# Reading an antibody interface on a DNA polymerase

The target is a protein from Alicyclobacillaceae annotated as a DNA polymerase, possibly a single domain of it. The binder is an antibody Fv.

Target: MNQKILDKRYRIYDIAKKYEAKNIRIFGSQLRGSERQNSDIDLIVEFGEPNLLDRIRMKHDLEEELGMSVDLLTDDSLHPLLRDEILSEAKPL

Starting Fv: VH: EVQLVESGGSVVQPGRALRLSCAASGITYGLSAMYWVRQAPGKGLEWLGVILLSTGKIYYADSVKGRFTISRDNSKNTLYLQMNSLRIEDTAVYYCAKLTLNFGTTRHLSDVWGQGTTVTVSS VL: QSVLTQPRSVSGSPGQSVTISCTGTSSDFGDLDYASWYQQHPGKAPKFMIYDVSKRPSGVPDRFSGSKSGNTASLIISGLQAEDEADYYCSSVNQSATMVFGGGTQLTVL

Backbone model:
């Protein structure tokens, strides 16, 4: 897992709390340590209530905090053919 | 680069069995599923089933469930389709495909297909 | 009878634009958020052209684009060229990891 993301995990938790997001998981290149320059951060979260605006705001807050592009996903927004594969790989932040 | 080569297609009589192979080569960095599709002469594409490569979960189309079995051999990087109780309507070109969620600079999908192997079921 | 409905054929002249539609008519596959498009020339395997409604795989020209409105996905081909003459299939996936294809559309370039 990318050390920069680990070093900022409590900041990420604070941002998630602001938007009532929980069960924050990471997957993809940042988890695998195979990231390249400008690789996205792939995060999966659970929201208590659906709110598109809060999802957009949380994404922007995370990008500003991390200085990296963030792809913020929910379990039901994952590609159906690959959902189980993604969820089996993902690790809690 | 991923390449897929199907083999095992032949002419067989109804009621017989046949096993198709899909040899995969090349390296992927990502999460993958492999699946089978067939195309009867002059007809469209028909999805048959999929295997998820990390979890090993397998899903089948209703039209072949119970007659066709998907399996793989990790040591040979080969996907199989076991077809039992073959019928005339199973006559088709059979393709294998590999869908990969790649984690490079940006997350993206690739979907690579083989050139197909022909199965003809006739009396 | 396909659960994804495509027109049987479309045609266009070189340099023009054509649109191929794909409509989901069943509750299982009417959600086209993961629609994909494939191009198939005669005697060849299908080629992956569009995924997730509007994204292009590497190597696909930007004159191919996709969109969705309601339960209908569209493949748009602008700047039509002779080599675009082929069959085109849409596909959809459902929440039970099952995939289906549309019946296919034959594109003729005249």
């Amino acid at each position: 897992m990318n050390q920069k993301i680990l070093d900022k995990r409590y900041r990420i938790y604070d941002i998630a709390k602001k938007y009532e997001a929980k069960n924050i998981r990471i997957f993809g290149s940042q988890l695998r340590g195979s990231e390249r320059q400008n690789s996205d951060i792939d995060l999966i979260v659970e929201f208590g209530e659906p709110n598109l605006l809060d999802r957009i705001r949380m994404k922007h807050d995370l990008e500003e905090e991390l200085g990296m592009s963030v792809d913020l996903l929910t379990d039901d927004s994952l590609h159906p053919l690959l959902r189980d594969e993604i969820l089996s790989e993902a690790k809690p932040l | 680069e991923v390449q897929l080569v199907e083999s095992g297609g032949s002419v067989v009589q109804p009621g017989r069995a046949l096993r198709l192979s899909c040899a995969a080569s090349g390296i992927t960095y990502g999460l993958s599923a492999m699946y089978w599709v067939r195309q009867a002469p002059g007809k469209g594409l028909e999805w048959l089933g999929v295997i998820l490569l990390s979890t090993g979960k397998i899903y089948y189309a209703d039209s072949v469930k119970g007659r066709f079995t998907i399996s793989r051999d990790n040591s040979k990087n080969t996907l199989y389709l076991q077809m039992n109780s073959l019928r005339i309507e199973d006559t088709a070109v059979y393709y294998c495909a590999k869908l990969t969620l790649n984690f490079g600079t940006t997350r993206h999908l690739s979907d690579v297909w083989g050139q197909g192997t022909t199965v003809t079921v006739s009396s | 009878q396909s659960v994804l409905t495509q027109p049987r054929s479309v045609s266009g002249s070189p340099g023009q634009s054509v649109t191929i539609s794909c409509t989901g008519t069943s509750s299982d596959f009417g959600d086209l958020d993961y629609a994909s498009w494939y191009q198939q020339h005669p005697g060849k395997a299908p080629k992956f052209m569009i995924y997730d409604v509007s994204k292009r795989p590497s190597g696909v020209p930007d004159r191919f684009s996709g969109s969705k409105s309601g339960n209908t996905a569209s493949l748009i081909i602008s700047g039509l060229q002779a080599e675009d003459e082929a069959d085109y299939y849409c596909s959809s996936v459902n929440q039970s990891a099952t995939m289906v294809f549309g019946g296919g559309t034959q594109l003729t370039v005249l």

The site centres on the target's S77–E89 stretch, where hydrophobic L81, L82 and I86 lie beside acidic D84 and E85. It also includes F27–R32, S39–D42 and D71.

Antibody residues are marked HC (heavy chain) or LC (light chain) and numbered sequentially along each chain; unmarked residues are the target's. All structures and binding outcomes here are computed, and none is measured. Each mutant is built on the running best and compared with it.

## 1. HC A33V

HC A33V is predicted to strengthen binding greatly and becomes the running best. In CDR-H1, the alanine only grazes L81 and L82. Valine's contact is also light but extends to E85. HC L52 now packs against D84 and HC L101 against L82, while LC Y34 loses its hydrogen bond to the L78 backbone. A slightly larger nonpolar group probably helps its neighbours settle around the target's leucines.

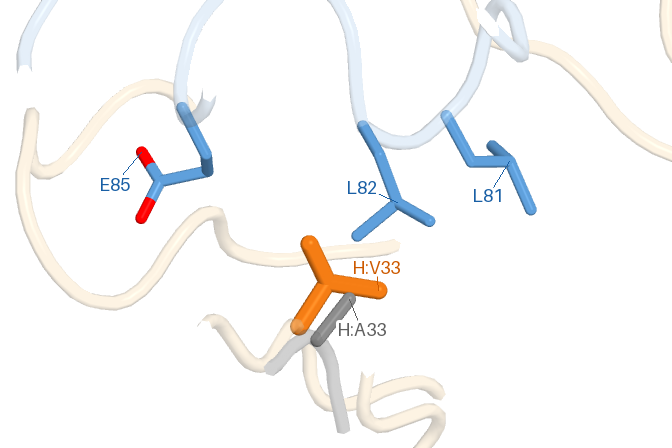
HC A33V with target L81, L82 and E85, showing the old side chain in gray, the new in orange and the target in blue. In every panel, a dashed line is a polar contact in that particular model; the description keeps to bonds found in a majority of the models.

## 2. HC G104D

HC G104D leaves predicted affinity about the same and is not kept. This CDR-H3 glycine brushes S29 and S39, whereas the aspartate hydrogen-bonds to S39 through its backbone. The HC G30 backbone also bonds to R32, but HC L52 loses packing on D84 and HC R107 on D42. These changes may cancel.

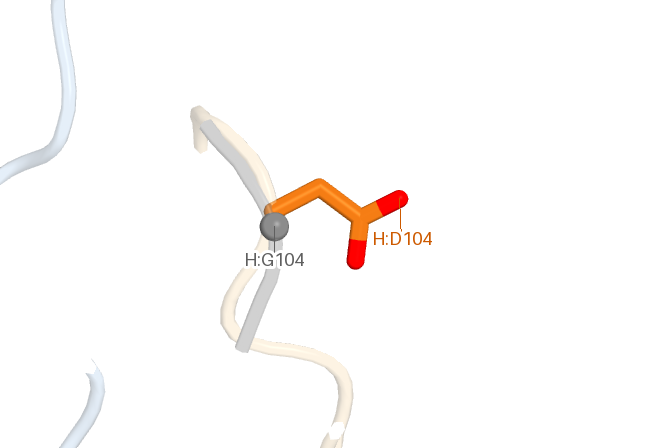
HC G104D, with no target residue near enough to draw.

## 3. HC T55N

HC T55N gives a poorer predicted binder and is dropped. The CDR-H2 threonine hydrogen-bonds to E85 through both backbone and side chain; asparagine gives up these bonds and merely skims D84. New bonds from the HC L53 backbone to E85 and from HC S54 to S88 apparently do not compensate.

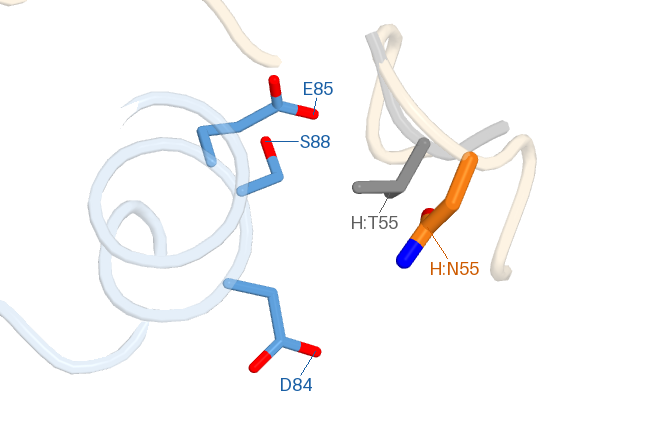
HC T55N with target D84, E85 and S88.

## 4. HC L99D

With HC L99D, predicted affinity decreases sharply, so leucine stays. This CDR-H3 residue packs against L81 and L82. The mutant cannot be placed reliably on the target, but a likely explanation is the cost of stripping water from a carboxylate to set it against leucines.

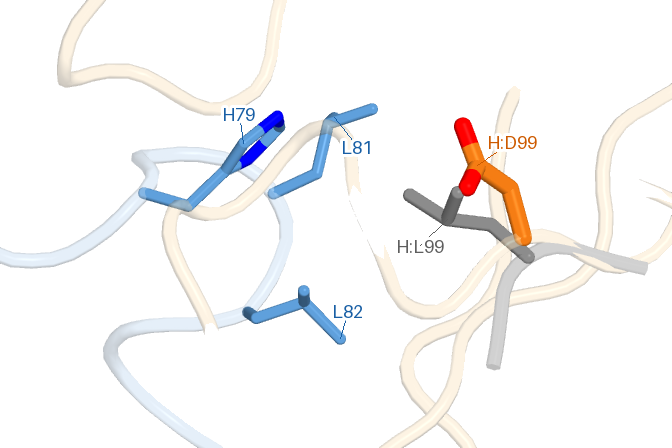
HC L99D overlaid on the earlier design's pose, with target H79, L81 and L82.

## 5. HC Y29S/LC D52E

HC Y29S/LC D52E makes no clear predicted difference and is set aside. In CDR-H1, a glancing tyrosine contact with R32 becomes a hydrogen bond from the serine's backbone. In CDR-L2, either acid only brushes H79. HC L52 and HC R107 lose packing on D84 and D42, respectively, perhaps offsetting the new bond.

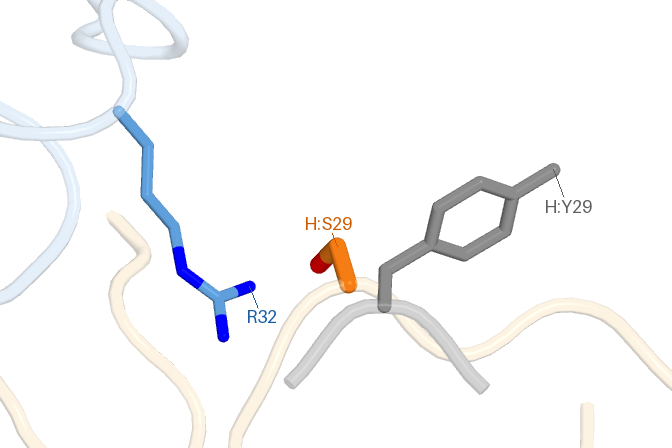
HC Y29S with target R32.

## 6. LC Q95K

Predicted binding is essentially unchanged by LC Q95K, and glutamine remains. The CDR-L3 glutamine hydrogen-bonds to R83, while lysine just grazes P80. That bond therefore seems dispensable.

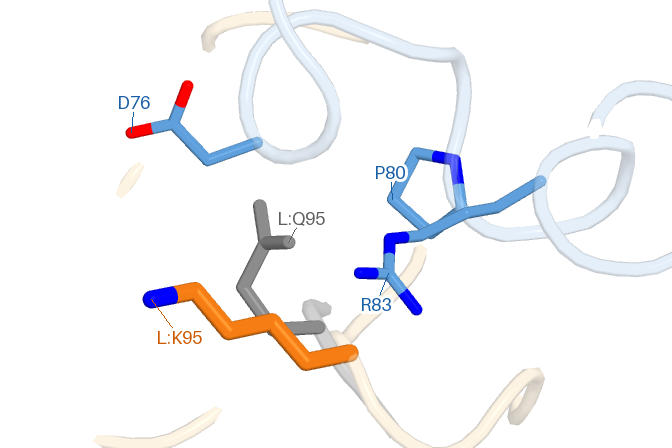
LC Q95K with target D76, P80 and R83.

## 7. LC Q95D

LC Q95D brings a large predicted loss and is discarded. No dependable model of the complex emerges. Losing glutamine's bond to R83 is an insufficient explanation, since lysine loses it too. Although an acid might pair with R83, repulsion from nearby D76 or aspartate's shorter reach could count against it.

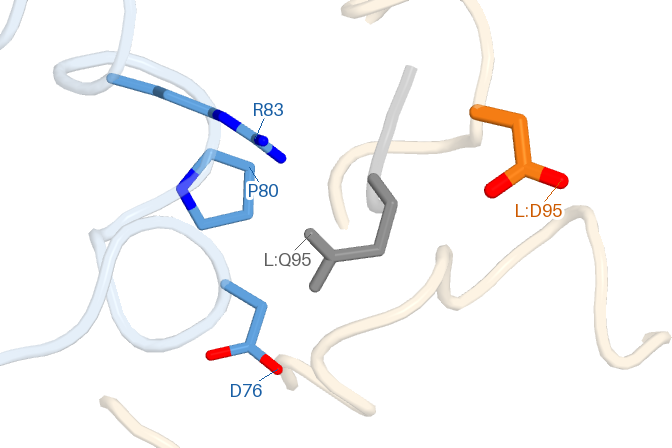
LC Q95D with target D76, P80 and R83.

## 8. LC Y34I

The modelled interaction gets much weaker with LC Y34I, so tyrosine stays. This CDR-L1 residue lies against L78, H79 and P80 and hydrogen-bonds to the S77 backbone. The mutant's placement is uncertain, but a short, branched side chain probably cannot cover this loop as a flat ring does.

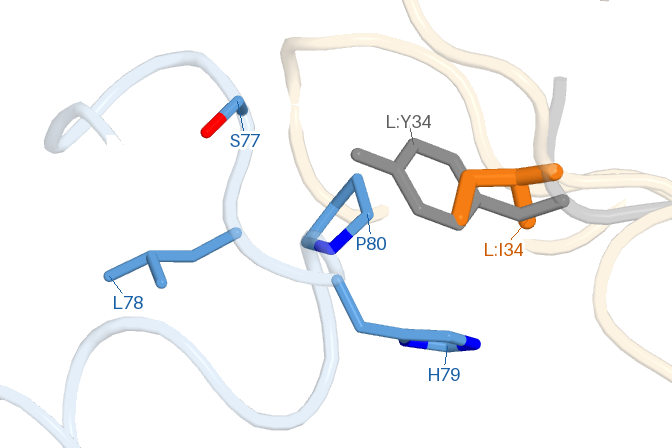
LC Y34I with target S77, L78, H79 and P80.

## 9. HC S32L/L52F

HC S32L/L52F is a far poorer predicted binder and is not carried forward. HC S32 in CDR-H1 lightly touches E85, and HC L52 in CDR-H2 packs against D84 and E85. Both substitutions add bulk, so crowding against the target helix is plausible. The complex is too uncertain to show this, and either substitution could be responsible.

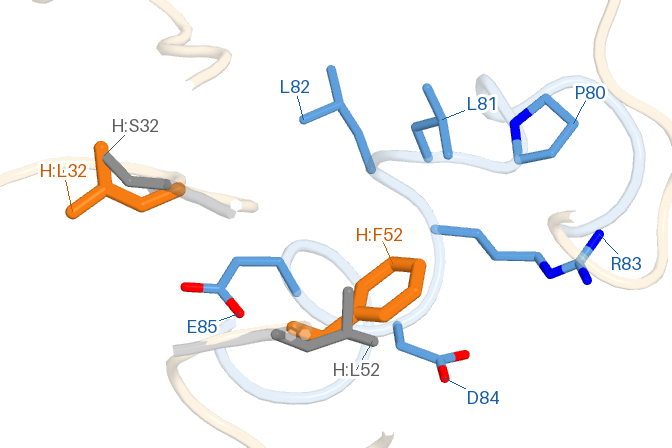
HC S32L/L52F with target P80 through E85.

## 10. HC G30E/L31K

HC G30E/L31K is predicted to weaken binding greatly and is dropped. In CDR-H1, the glycine skims R32 and the leucine packs against E85, I86 and E89. The new charges look complementary to R32 and the glutamates, yet no convincing bound arrangement results. Losing glycine's flexibility or leucine's nonpolar contact may outweigh any attraction.

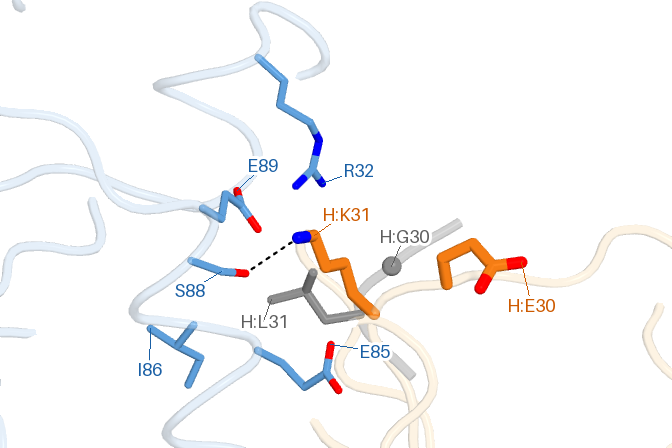
HC G30E/L31K with target R32, E85, I86, S88 and E89.

## 11. HC L31P/K57N

Predicted affinity holds roughly level with HC L31P/K57N, which is not adopted. Proline preserves leucine's packing on E85, I86 and E89. In CDR-H2, asparagine gives up lysine's packing and salt bridge with D84, leaving only a slight contact. HC L101 also loses packing on L82, and HC F103 on S29 and R32. Either these losses matter little or a benefit masks them.

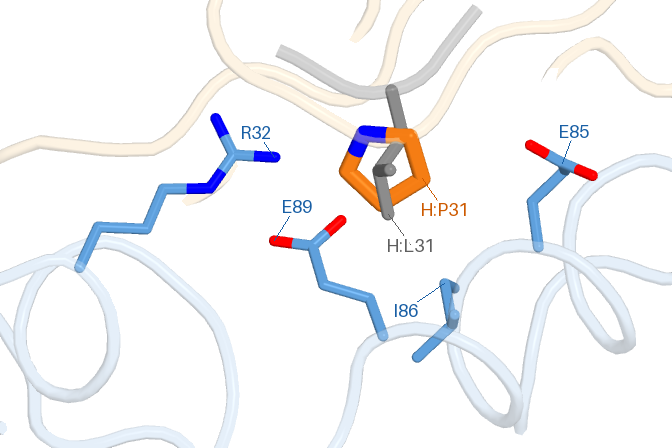
HC L31P with target R32, E85, I86 and E89.

## 12. HC L31P/LC Y34F

HC L31P/LC Y34F yields a predicted gain and becomes the running best. Proline retains packing on E85 and I86, though not E89 in this model. Phenylalanine cannot hydrogen-bond to S77 but packs along S77–P80, suggesting that the ring matters more than the hydroxyl. HC V33 closes onto L81, while HC L101 loses packing on L82 and HC R107 on D42. Proline may also stiffen CDR-H1, but neither substitution is tested alone, so the credit belongs to the pair.

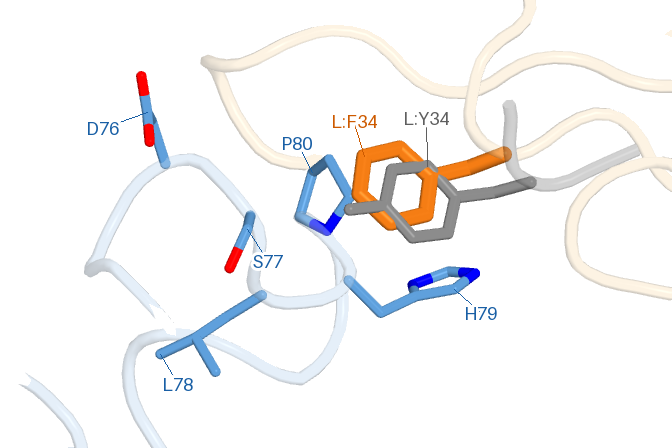
LC Y34F with target D76, S77, L78, H79 and P80.

## 13. HC T55V

The modelled interaction gets stronger with HC T55V, the new running best. Valine loses threonine's side-chain hydrogen bond to E85, keeps the backbone bond, and packs against D84 and E85. The HC L53 backbone also bonds to E85, as it does in the asparagine mutant. Threonine and valine share a compact, beta-branched shape that asparagine lacks, so fit seems more important here than polarity.

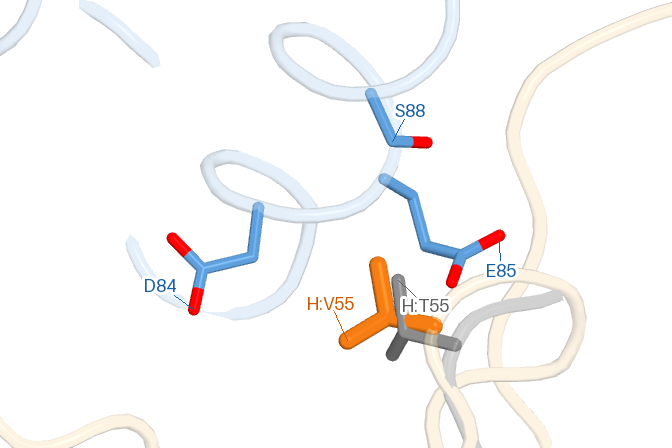
HC T55V with target D84, E85 and S88.

## 14. HC V33M/L53T

HC V33M/L53T causes a steep predicted loss and is discarded. Methionine packs against L81 and L82 more closely than valine, and threonine preserves leucine's backbone bond from CDR-H2 to E85. These contacts do not explain the result, and the substitutions' effects cannot be separated.

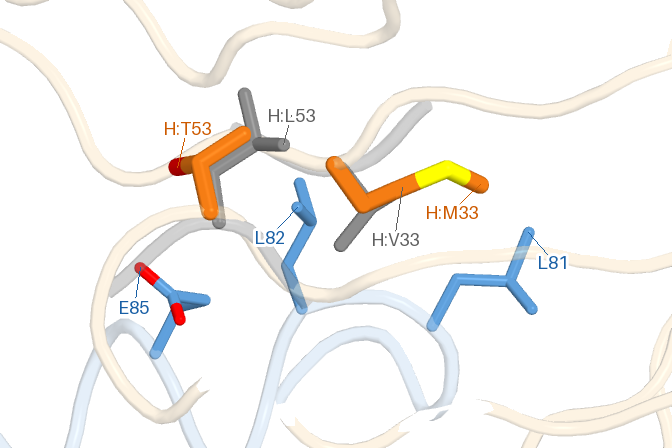
HC V33M/L53T with target L81, L82 and E85.

## 15. HC G30L

Predicted affinity decreases greatly with HC G30L, so glycine stays. Leucine adds only a faint E89 contact to glycine's light touch on R32, but the interface shifts. HC F103 loses packing on F27 and G28, and HC V55 on E85. HC L101 gains packing on F27 and L82, and HC T105 bonds to D42. Together with HC G30E/L31K, this suggests that the loop needs glycine's small size or flexibility.

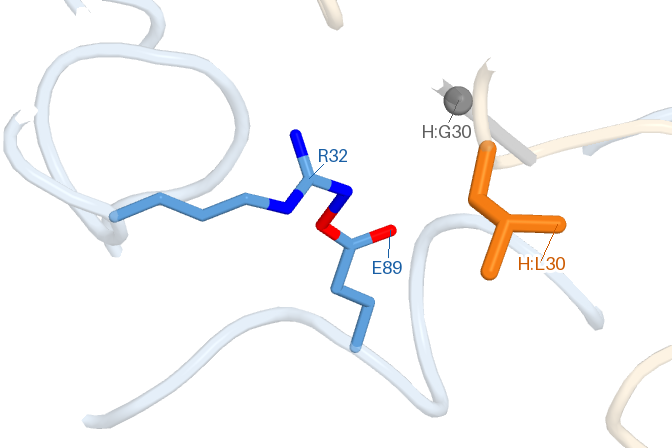
HC G30L with target R32 and E89.

## What the predictions favor

The best design carries HC L31P/A33V/T55V and LC Y34F. It is a far better predicted binder than the start, with moderate confidence in its modelled interface.

Final Fv: VH: EVQLVESGGSVVQPGRALRLSCAASGITYGPSVMYWVRQAPGKGLEWLGVILLSVGKIYYADSVKGRFTISRDNSKNTLYLQMNSLRIEDTAVYYCAKLTLNFGTTRHLSDVWGQGTTVTVSS VL: QSVLTQPRSVSGSPGQSVTISCTGTSSDFGDLDFASWYQQHPGKAPKFMIYDVSKRPSGVPDRFSGSKSGNTASLIISGLQAEDEADYYCSSVNQSATMVFGGGTQLTVL

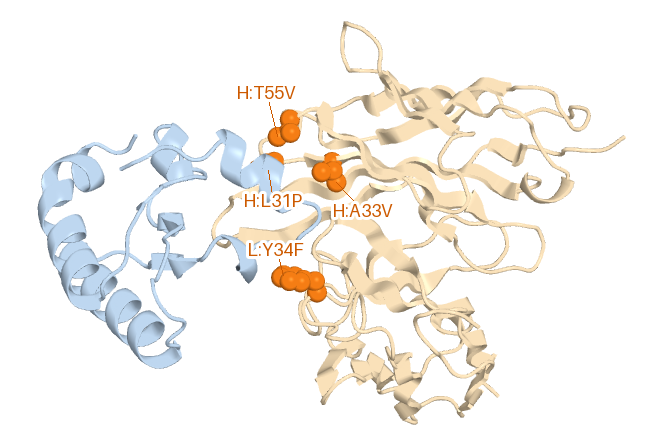
The final complex, with the target pale blue, the binder pale orange and substituted side chains as orange spheres.

The predictions favor nonpolar side chains of modest size around L81, L82 and I86: HC V33 and L99, with HC P31 and L101 alongside. The L78–P80 loop suits an aromatic ring at LC 34, accompanied by LC V93. At D84 and E85, they favor packing from HC L52 and V55, with hydrogen bonds to E85 from the CDR-H2 backbone and HC S54.

HC F103 covers F27 and G28, and HC R107 forms salt bridges with D42 and D71, though neither is tested by substitution. The polar contacts of HC K57 and LC Q95 appear less critical.

The models argue against aspartate at HC 99 or LC 95, asparagine at HC 55, isoleucine at LC 34 and replacing HC G30. Enlarging HC 32 and 52 together, or combining HC M33 with T53, is also predicted to weaken binding.